Engineer: The target is a DUF2141 domain-containing protein from Carboxylicivirga, possibly just one domain of it: METVILSAKNRNEYVELTTGVKLVTIEVSRQNCKDVLLEVVDEQGQSKGKPLEKWLPQIKAKNIAGLRFMMNDFSTKPIEIKLTWK

The starting nanobody, numbered sequentially along its chain, is: DVQLVESGGGVVQPGGSLRLSCVASGYPFSKLAMGWYRQAPGKEREKVAHIYNEEFIAYADSAKGRFTISRDESKNTVYLQMNSLRPEDTAAYYCRAYDIRRNTEYWGQGTLVTVSS

A model of the two together, with the target as the first chain:
């Protein structure tokens, strides 16, 4: 399990996953998370970005190498994001 | 290096419309988060709109319902369509690009918008 905390002072995070990940379960500390982008990165380095809420409650893909989070420019509300994979 | 060139500013009457354009060069456009900011005389620069892609767009409260940000990947261009313009929208409008991987921002020269009767 990994926890990501985004705030006005920490607006971006990258989480590198272990090899062979096919499922990531996501729990958020607040219901409104349209203000957070989640970019899912595969093992070939290709990526796809959507609002975090559109990925909830889980990401299913053939290979997931990393997760990149970014708050939009207007967001100041903190969010805690709990990740479990495999 | 990223270069940003704005255009489309001008003088318009209240209730009118303008479309601002910002052409980006020197870096893959798809890797840039784009935005519009503005600064009125005697005021601090403020955020107007932000776009990463079509699914990740945000607006200042003052812009919601009147302004639309968009981007055209084939032209490396971000737009701000401004409708129902008011005198308080008078400002210099600046294009901003943000490269997450370098944690670096870039600014255009600005384009002036004047809303007056």

Analyst: All structures and binding outcomes here come from prediction, not measurement.

Engineer: The first step puts phenylalanine in place of Ala58, aspartate in place of Arg102 and lysine in place of Asn103. What happens?

Analyst: Predicted affinity increases, and this becomes the parent sequence. In CDR2, Phe58 meets the target's Asn72 and Phe74 as alanine does, but offers more surface. In CDR3, Lys103 adds packing and a backbone hydrogen bond with the target's Asn12, which the binder's Tyr98 now also leans against. Position 102 has no lasting contact either way. The edits come together, so none gets sole credit.

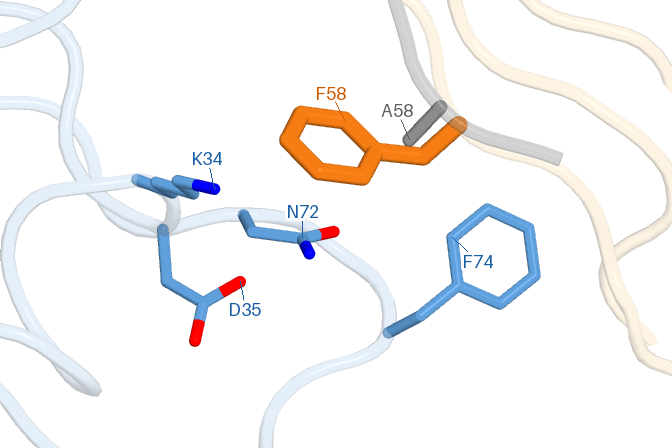
Phenylalanine in place of Ala58 near the target's Asn72 and Phe74, with the old side chain gray, the new one orange and target residues blue. Each close-up shows one of several predicted models, with close polar atoms joined by dashes; the text counts only contacts that most of the models share.

Engineer: What about leucine in place of Ala33, with phenylalanine in place of Tyr52?

Analyst: The pair is predicted to be beneficial and is carried forward. Leu33 in CDR1 rests against the target's Met70, which alanine only grazes. Phe52 in CDR2 keeps the target's Leu37 but gives up Met70 and the hydrogen bond to Glu39. Better hydrophobic cover may outweigh that bond, though neither edit is isolated.

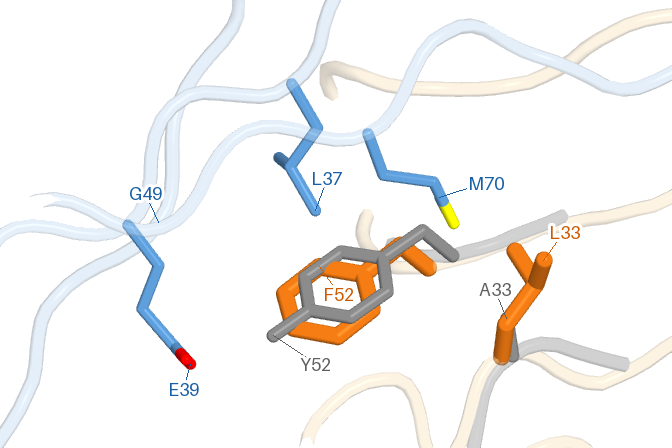
Leucine in place of Ala33 and phenylalanine in place of Tyr52, near the target's Leu37, Glu39 and Met70.

Engineer: And leucine in place of Phe58, plus valine in place of Ile100?

Analyst: That is a far poorer predicted binder, with no reliable placement on the target. In the parent sequence, Phe58 touches the target's Asp35, Asn72 and Phe74, while Ile100 in CDR3 lies against its Arg68 and Met70. Both edits shrink a contacting side chain, and either could be responsible.

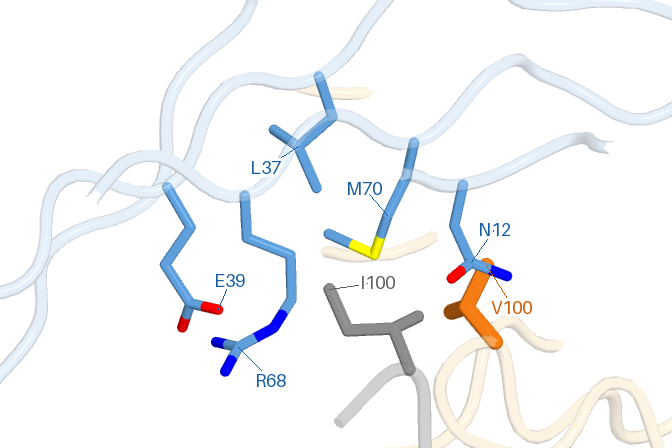
Valine in place of Ile100, near the target's Arg68 and Met70.

Engineer: Suppose we take methionine in place of Glu55, tyrosine in place of Phe56 and leucine in place of Phe58?

Analyst: The modelled interaction gets much weaker, and the binding geometry is uncertain. Methionine cannot keep Glu55's salt bridge to the target's Lys54. Tyrosine adds a hydroxyl where Phe56 nestles among the target's Asp35, Val36, Leu37, Met70 and Asn72, and leucine removes the neighbouring ring. These CDR2 effects cannot be separated.

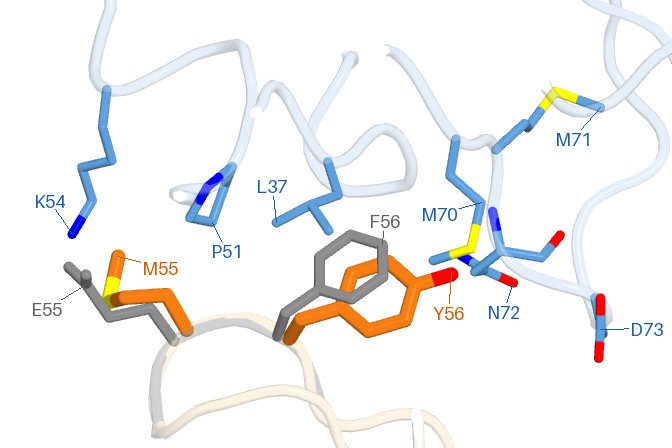
Methionine in place of Glu55 and tyrosine in place of Phe56, laid onto the earlier design's pose near the target's Leu37, Pro51 and Lys54.

Engineer: How does tyrosine in place of Phe58 fare alone?

Analyst: It is predicted to be about neutral, so the parent sequence stays. The ring still meets the target's Asn72 and Phe74, while packing against Asp35 gives way to hydrogen bonds with the Lys34 and Asp35 backbone. Those bonds may only repay the cost of taking a hydroxyl out of water.

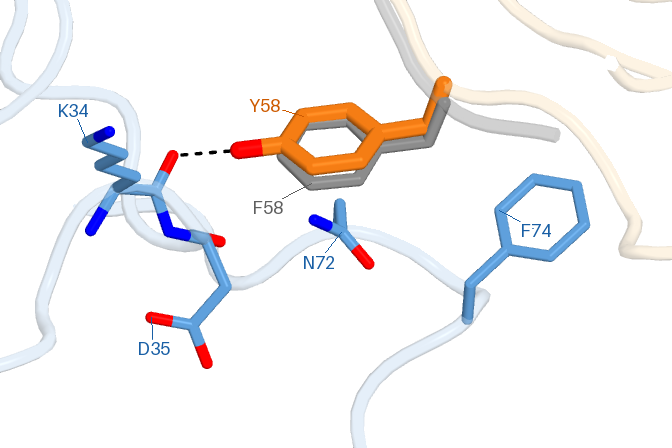
Tyrosine in place of Phe58, near the target's Lys34, Asp35, Asn72 and Phe74.

Engineer: What follows from leucine in place of Tyr98 and glutamine in place of Arg101?

Analyst: Predicted affinity decreases sharply. Tyr98 hydrogen-bonds to the target's Asn12 and covers Met70, whereas leucine loses the bond and scarcely reaches Met70. Gln101 lies against the target's Arg68 just as arginine does. The contacts suggest tyrosine is the greater loss, without proving it.

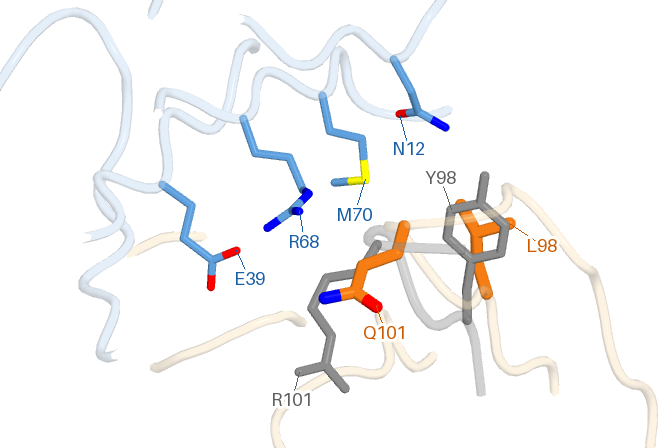
Leucine in place of Tyr98 and glutamine in place of Arg101, near the target's Asn12, Arg68 and Met70.

Engineer: And valine in place of Ile100 by itself?

Analyst: It is predicted to bind much worse. Valine still touches the target's Arg68 and Met70, and even adds a hydrogen bond from its backbone to Arg68, so the contacts don't explain the drop. Perhaps isoleucine's extra carbon gives a snugger fit. This edit alone could account for the third step's result.

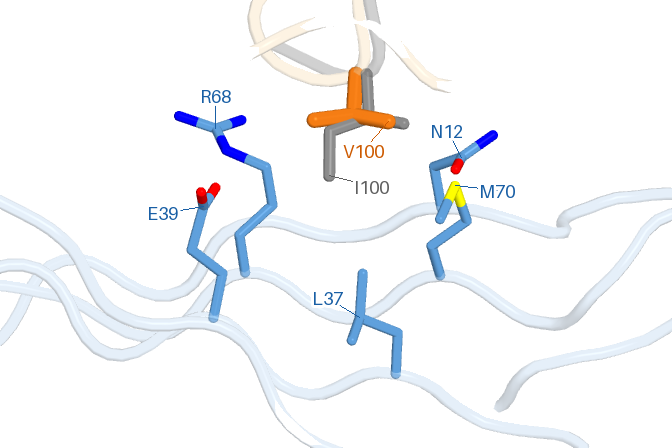
Valine in place of Ile100, beside the target's Arg68 and Met70.

Engineer: What of arginine in place of Lys31, methionine in place of Phe56 and glycine in place of Tyr59?

Analyst: The combination is predicted to be strongly deleterious, leaving no dependable binding arrangement. In the parent sequence, Lys31 in CDR1 hydrogen-bonds to the target's Ser47, Phe56 is extensively packed, and Tyr59 just brushes the target's Phe74. Glycine could also loosen the binder's backbone, so there are several possible causes.

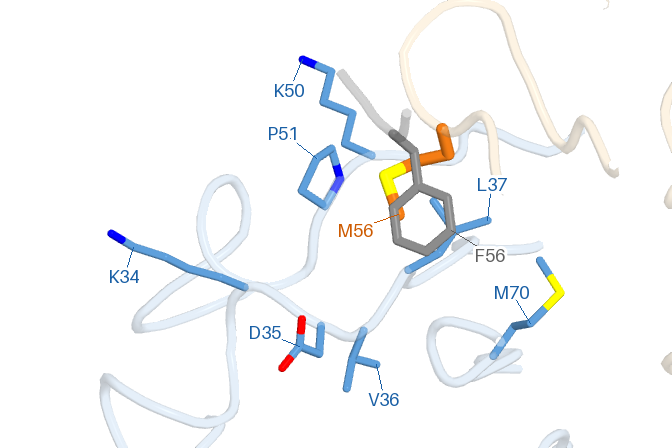
Methionine in place of Phe56, near the target's Asp35, Val36, Leu37 and Met70.

Engineer: What does methionine in place of Phe56 do alone?

Analyst: Predicted affinity decreases steeply, again without a trustworthy pose. Methionine is hydrophobic but thin and flexible, so the patch around the target's Val36, Leu37 and Met70 seems to need a broad, rigid face.

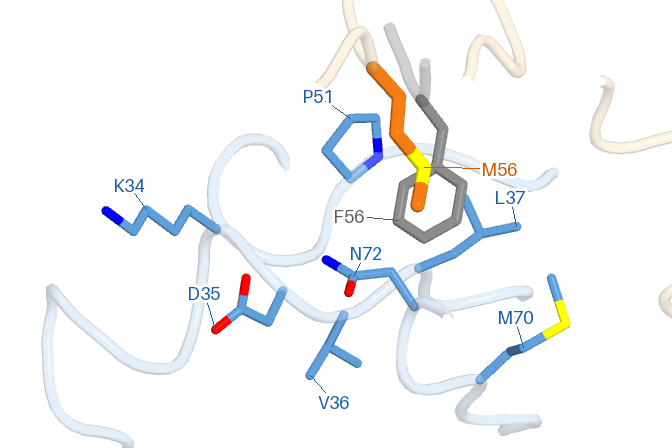
Methionine in place of Phe56, beside the target's Val36, Leu37, Met70 and Asn72.

Engineer: And tryptophan in place of Phe56?

Analyst: The modelled interaction gets stronger, making this the parent sequence. Tryptophan keeps phenylalanine's contacts, extends to the target's Pro51 and Met71, and hydrogen-bonds to the Lys34 backbone. The binder's His50 also gains a bond to the backbone of the target's Asp73. The larger ring probably fills the patch better while supplying a well-placed donor.

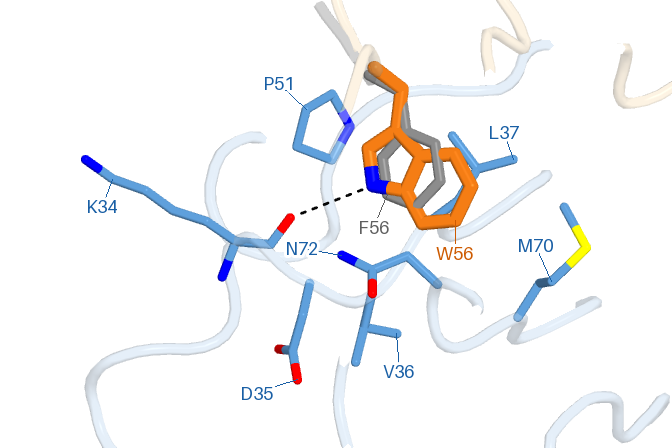
Tryptophan in place of Phe56, near the target's Lys34, Leu37, Pro51 and Met70.

Engineer: How about tyrosine in place of Phe58, phenylalanine in place of Tyr59 and lysine in place of Arg101?

Analyst: This variant is predicted to bind far worse and cannot be placed with confidence. The old contacts explain little: Tyr59 and Arg101 only skim the target's Phe74 and Arg68, respectively. Tyr58 is tolerated beside Phe56, but might now compete with Trp56 for the target's Lys34 backbone. That remains a guess.

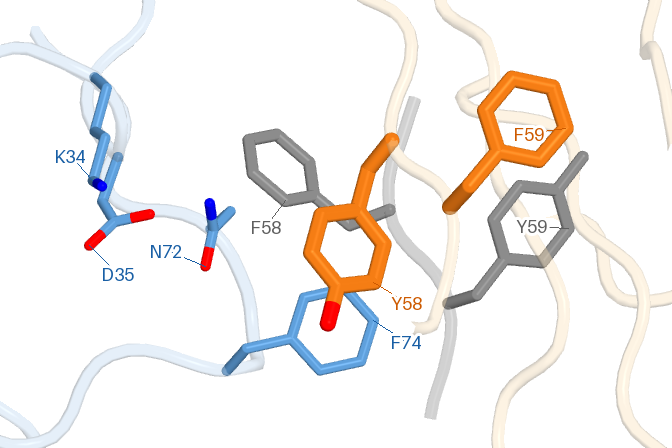
Tyrosine in place of Phe58 and phenylalanine in place of Tyr59, near the target's Lys34, Asn72 and Phe74.

Engineer: What happens with lysine in place of Phe58?

Analyst: It is a poorer predicted binder. Lysine retains the target's Asn72 and Phe74 and hydrogen-bonds to the Lys34 backbone, but the binder's Trp56 loses its own bond there. Neither residue now packs against the target's Asp35. The new bond seems to come at the neighbour's expense.

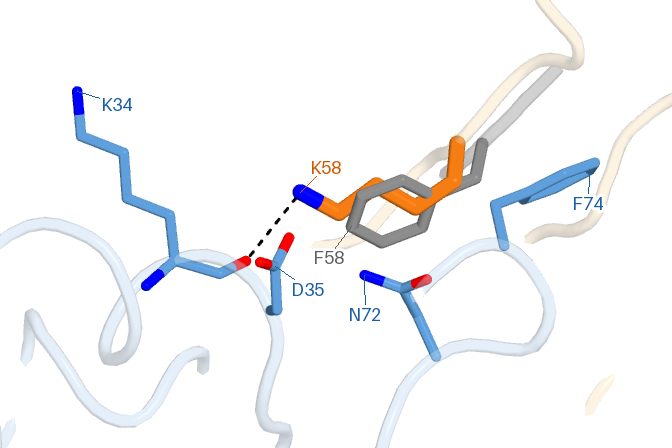
Lysine in place of Phe58, near the target's Lys34, Asp35, Asn72 and Phe74.

Engineer: And asparagine in place of Lys103?

Analyst: Predicted affinity decreases. Lysine packs against the target's Asn12 and bonds to its backbone, while the shorter asparagine hardly reaches it. Small contact shifts elsewhere evidently don't compensate. This suggests Lys103 contributes to the first step's gain.

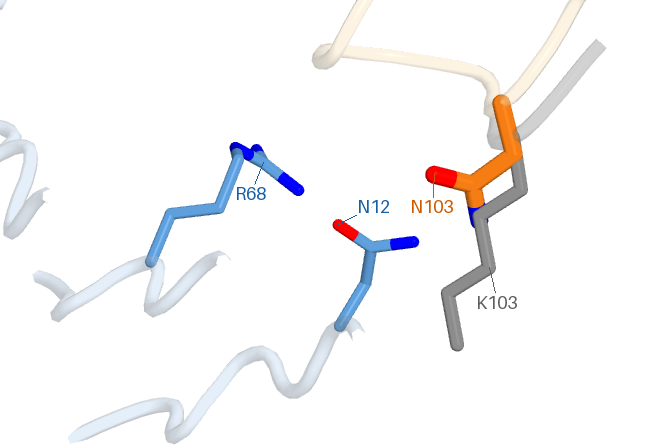
Asparagine in place of Lys103, near the target's Asn12 and Arg68.

Engineer: What about phenylalanine in place of Trp56, with aspartate in place of Lys103?

Analyst: The modelled interaction gets far weaker. Phenylalanine gives up the bond to the target's Lys34 and the contacts with Pro51 and Met71. Aspartate, short like asparagine, makes only glancing contact with the target's Asn12. Both losses probably contribute.

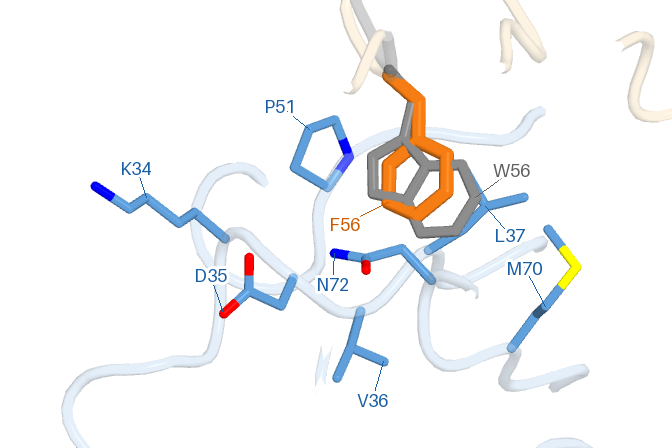
Phenylalanine in place of Trp56, near the target's Lys34, Leu37, Pro51 and Met70.

Engineer: How does alanine in place of Asp99 fare?

Analyst: It is predicted to bind better and becomes the parent sequence. Neither side chain at this CDR3 position holds a steady target contact, although the binder's Lys31 gains a bond to the backbone of the target's Ser47. The effect may be indirect, through loop shape or charge.

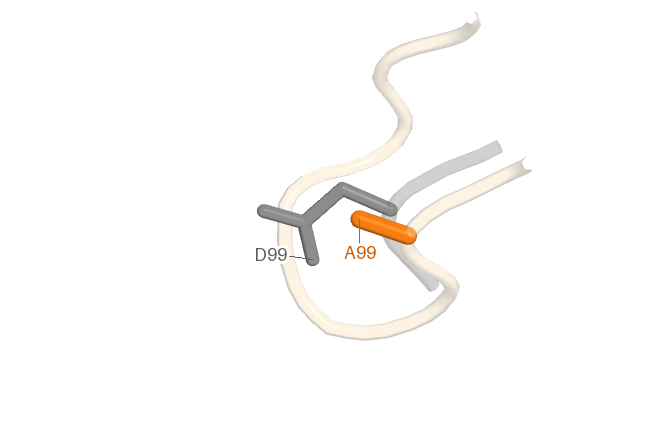
Alanine in place of Asp99, with no target residue close enough to draw.

Engineer: And threonine in place of Phe58?

Analyst: That edit is predicted to be deleterious, so phenylalanine stays. Threonine still touches the target's Asn72 and Phe74 and adds a hydrogen bond to Asn72. However, the binder's His50 loses its bond to the target's Asp73 backbone, and Trp56 loses contact with the target's Asp35. A ring here may help position its neighbours.

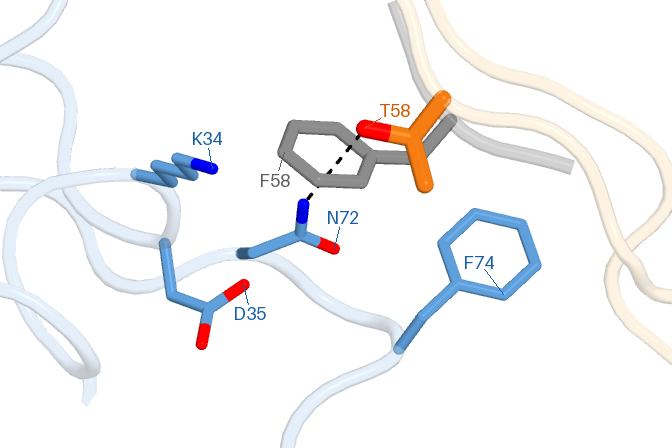
Threonine in place of Phe58, near the target's Asp35, Asn72 and Phe74.

Engineer: Which design comes out best overall?

Analyst: The one carrying Leu33, Phe52, Trp56, Phe58, Ala99, Asp102 and Lys103. It has a confidently modelled interface and is predicted to bind far better than the start: DVQLVESGGGVVQPGGSLRLSCVASGYPFSKLLMGWYRQAPGKEREKVAHIFNEEWIFYADSAKGRFTISRDESKNTVYLQMNSLRPEDTAAYYCRAYAIRDKTEYWGQGTLVTVSS

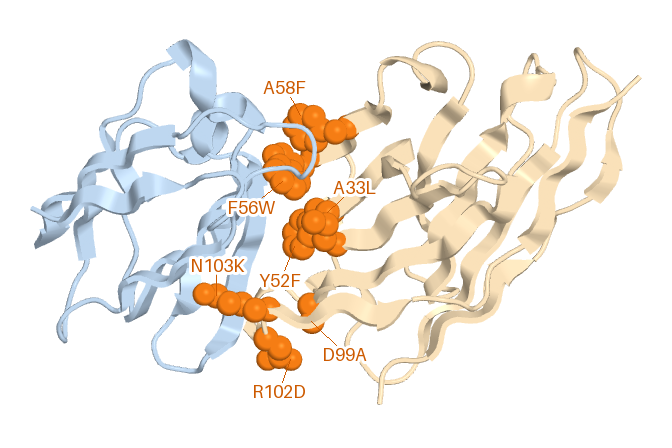
The whole final complex, with the target pale blue, the binder pale orange and side chains that differ from the start as orange spheres.

Engineer: What does this target want from a binder?

Analyst: The predictions favor a large aromatic at binder position 56, with tryptophan the best tried, over the target's Val36, Leu37 and Met70. They favor another ring at 58, against the target's Asn72 and Phe74. In CDR3, they favor isoleucine at 100 against the target's Arg68 and Met70, a long lysine at 103 reaching its Asn12, and alanine over aspartate at 99.

Tyr98, Leu33 and Phe52 look worth keeping, though none is tested alone. The same goes for the salt bridges from Glu55 and Arg96 to the target's Lys54 and Asp73, respectively.

The predictions argue against methionine at 56, lysine or threonine at 58, and shorter side chains at 100 or 103. Here an added hydrogen bond does not by itself improve predicted binding, especially when it costs a neighbour its contacts.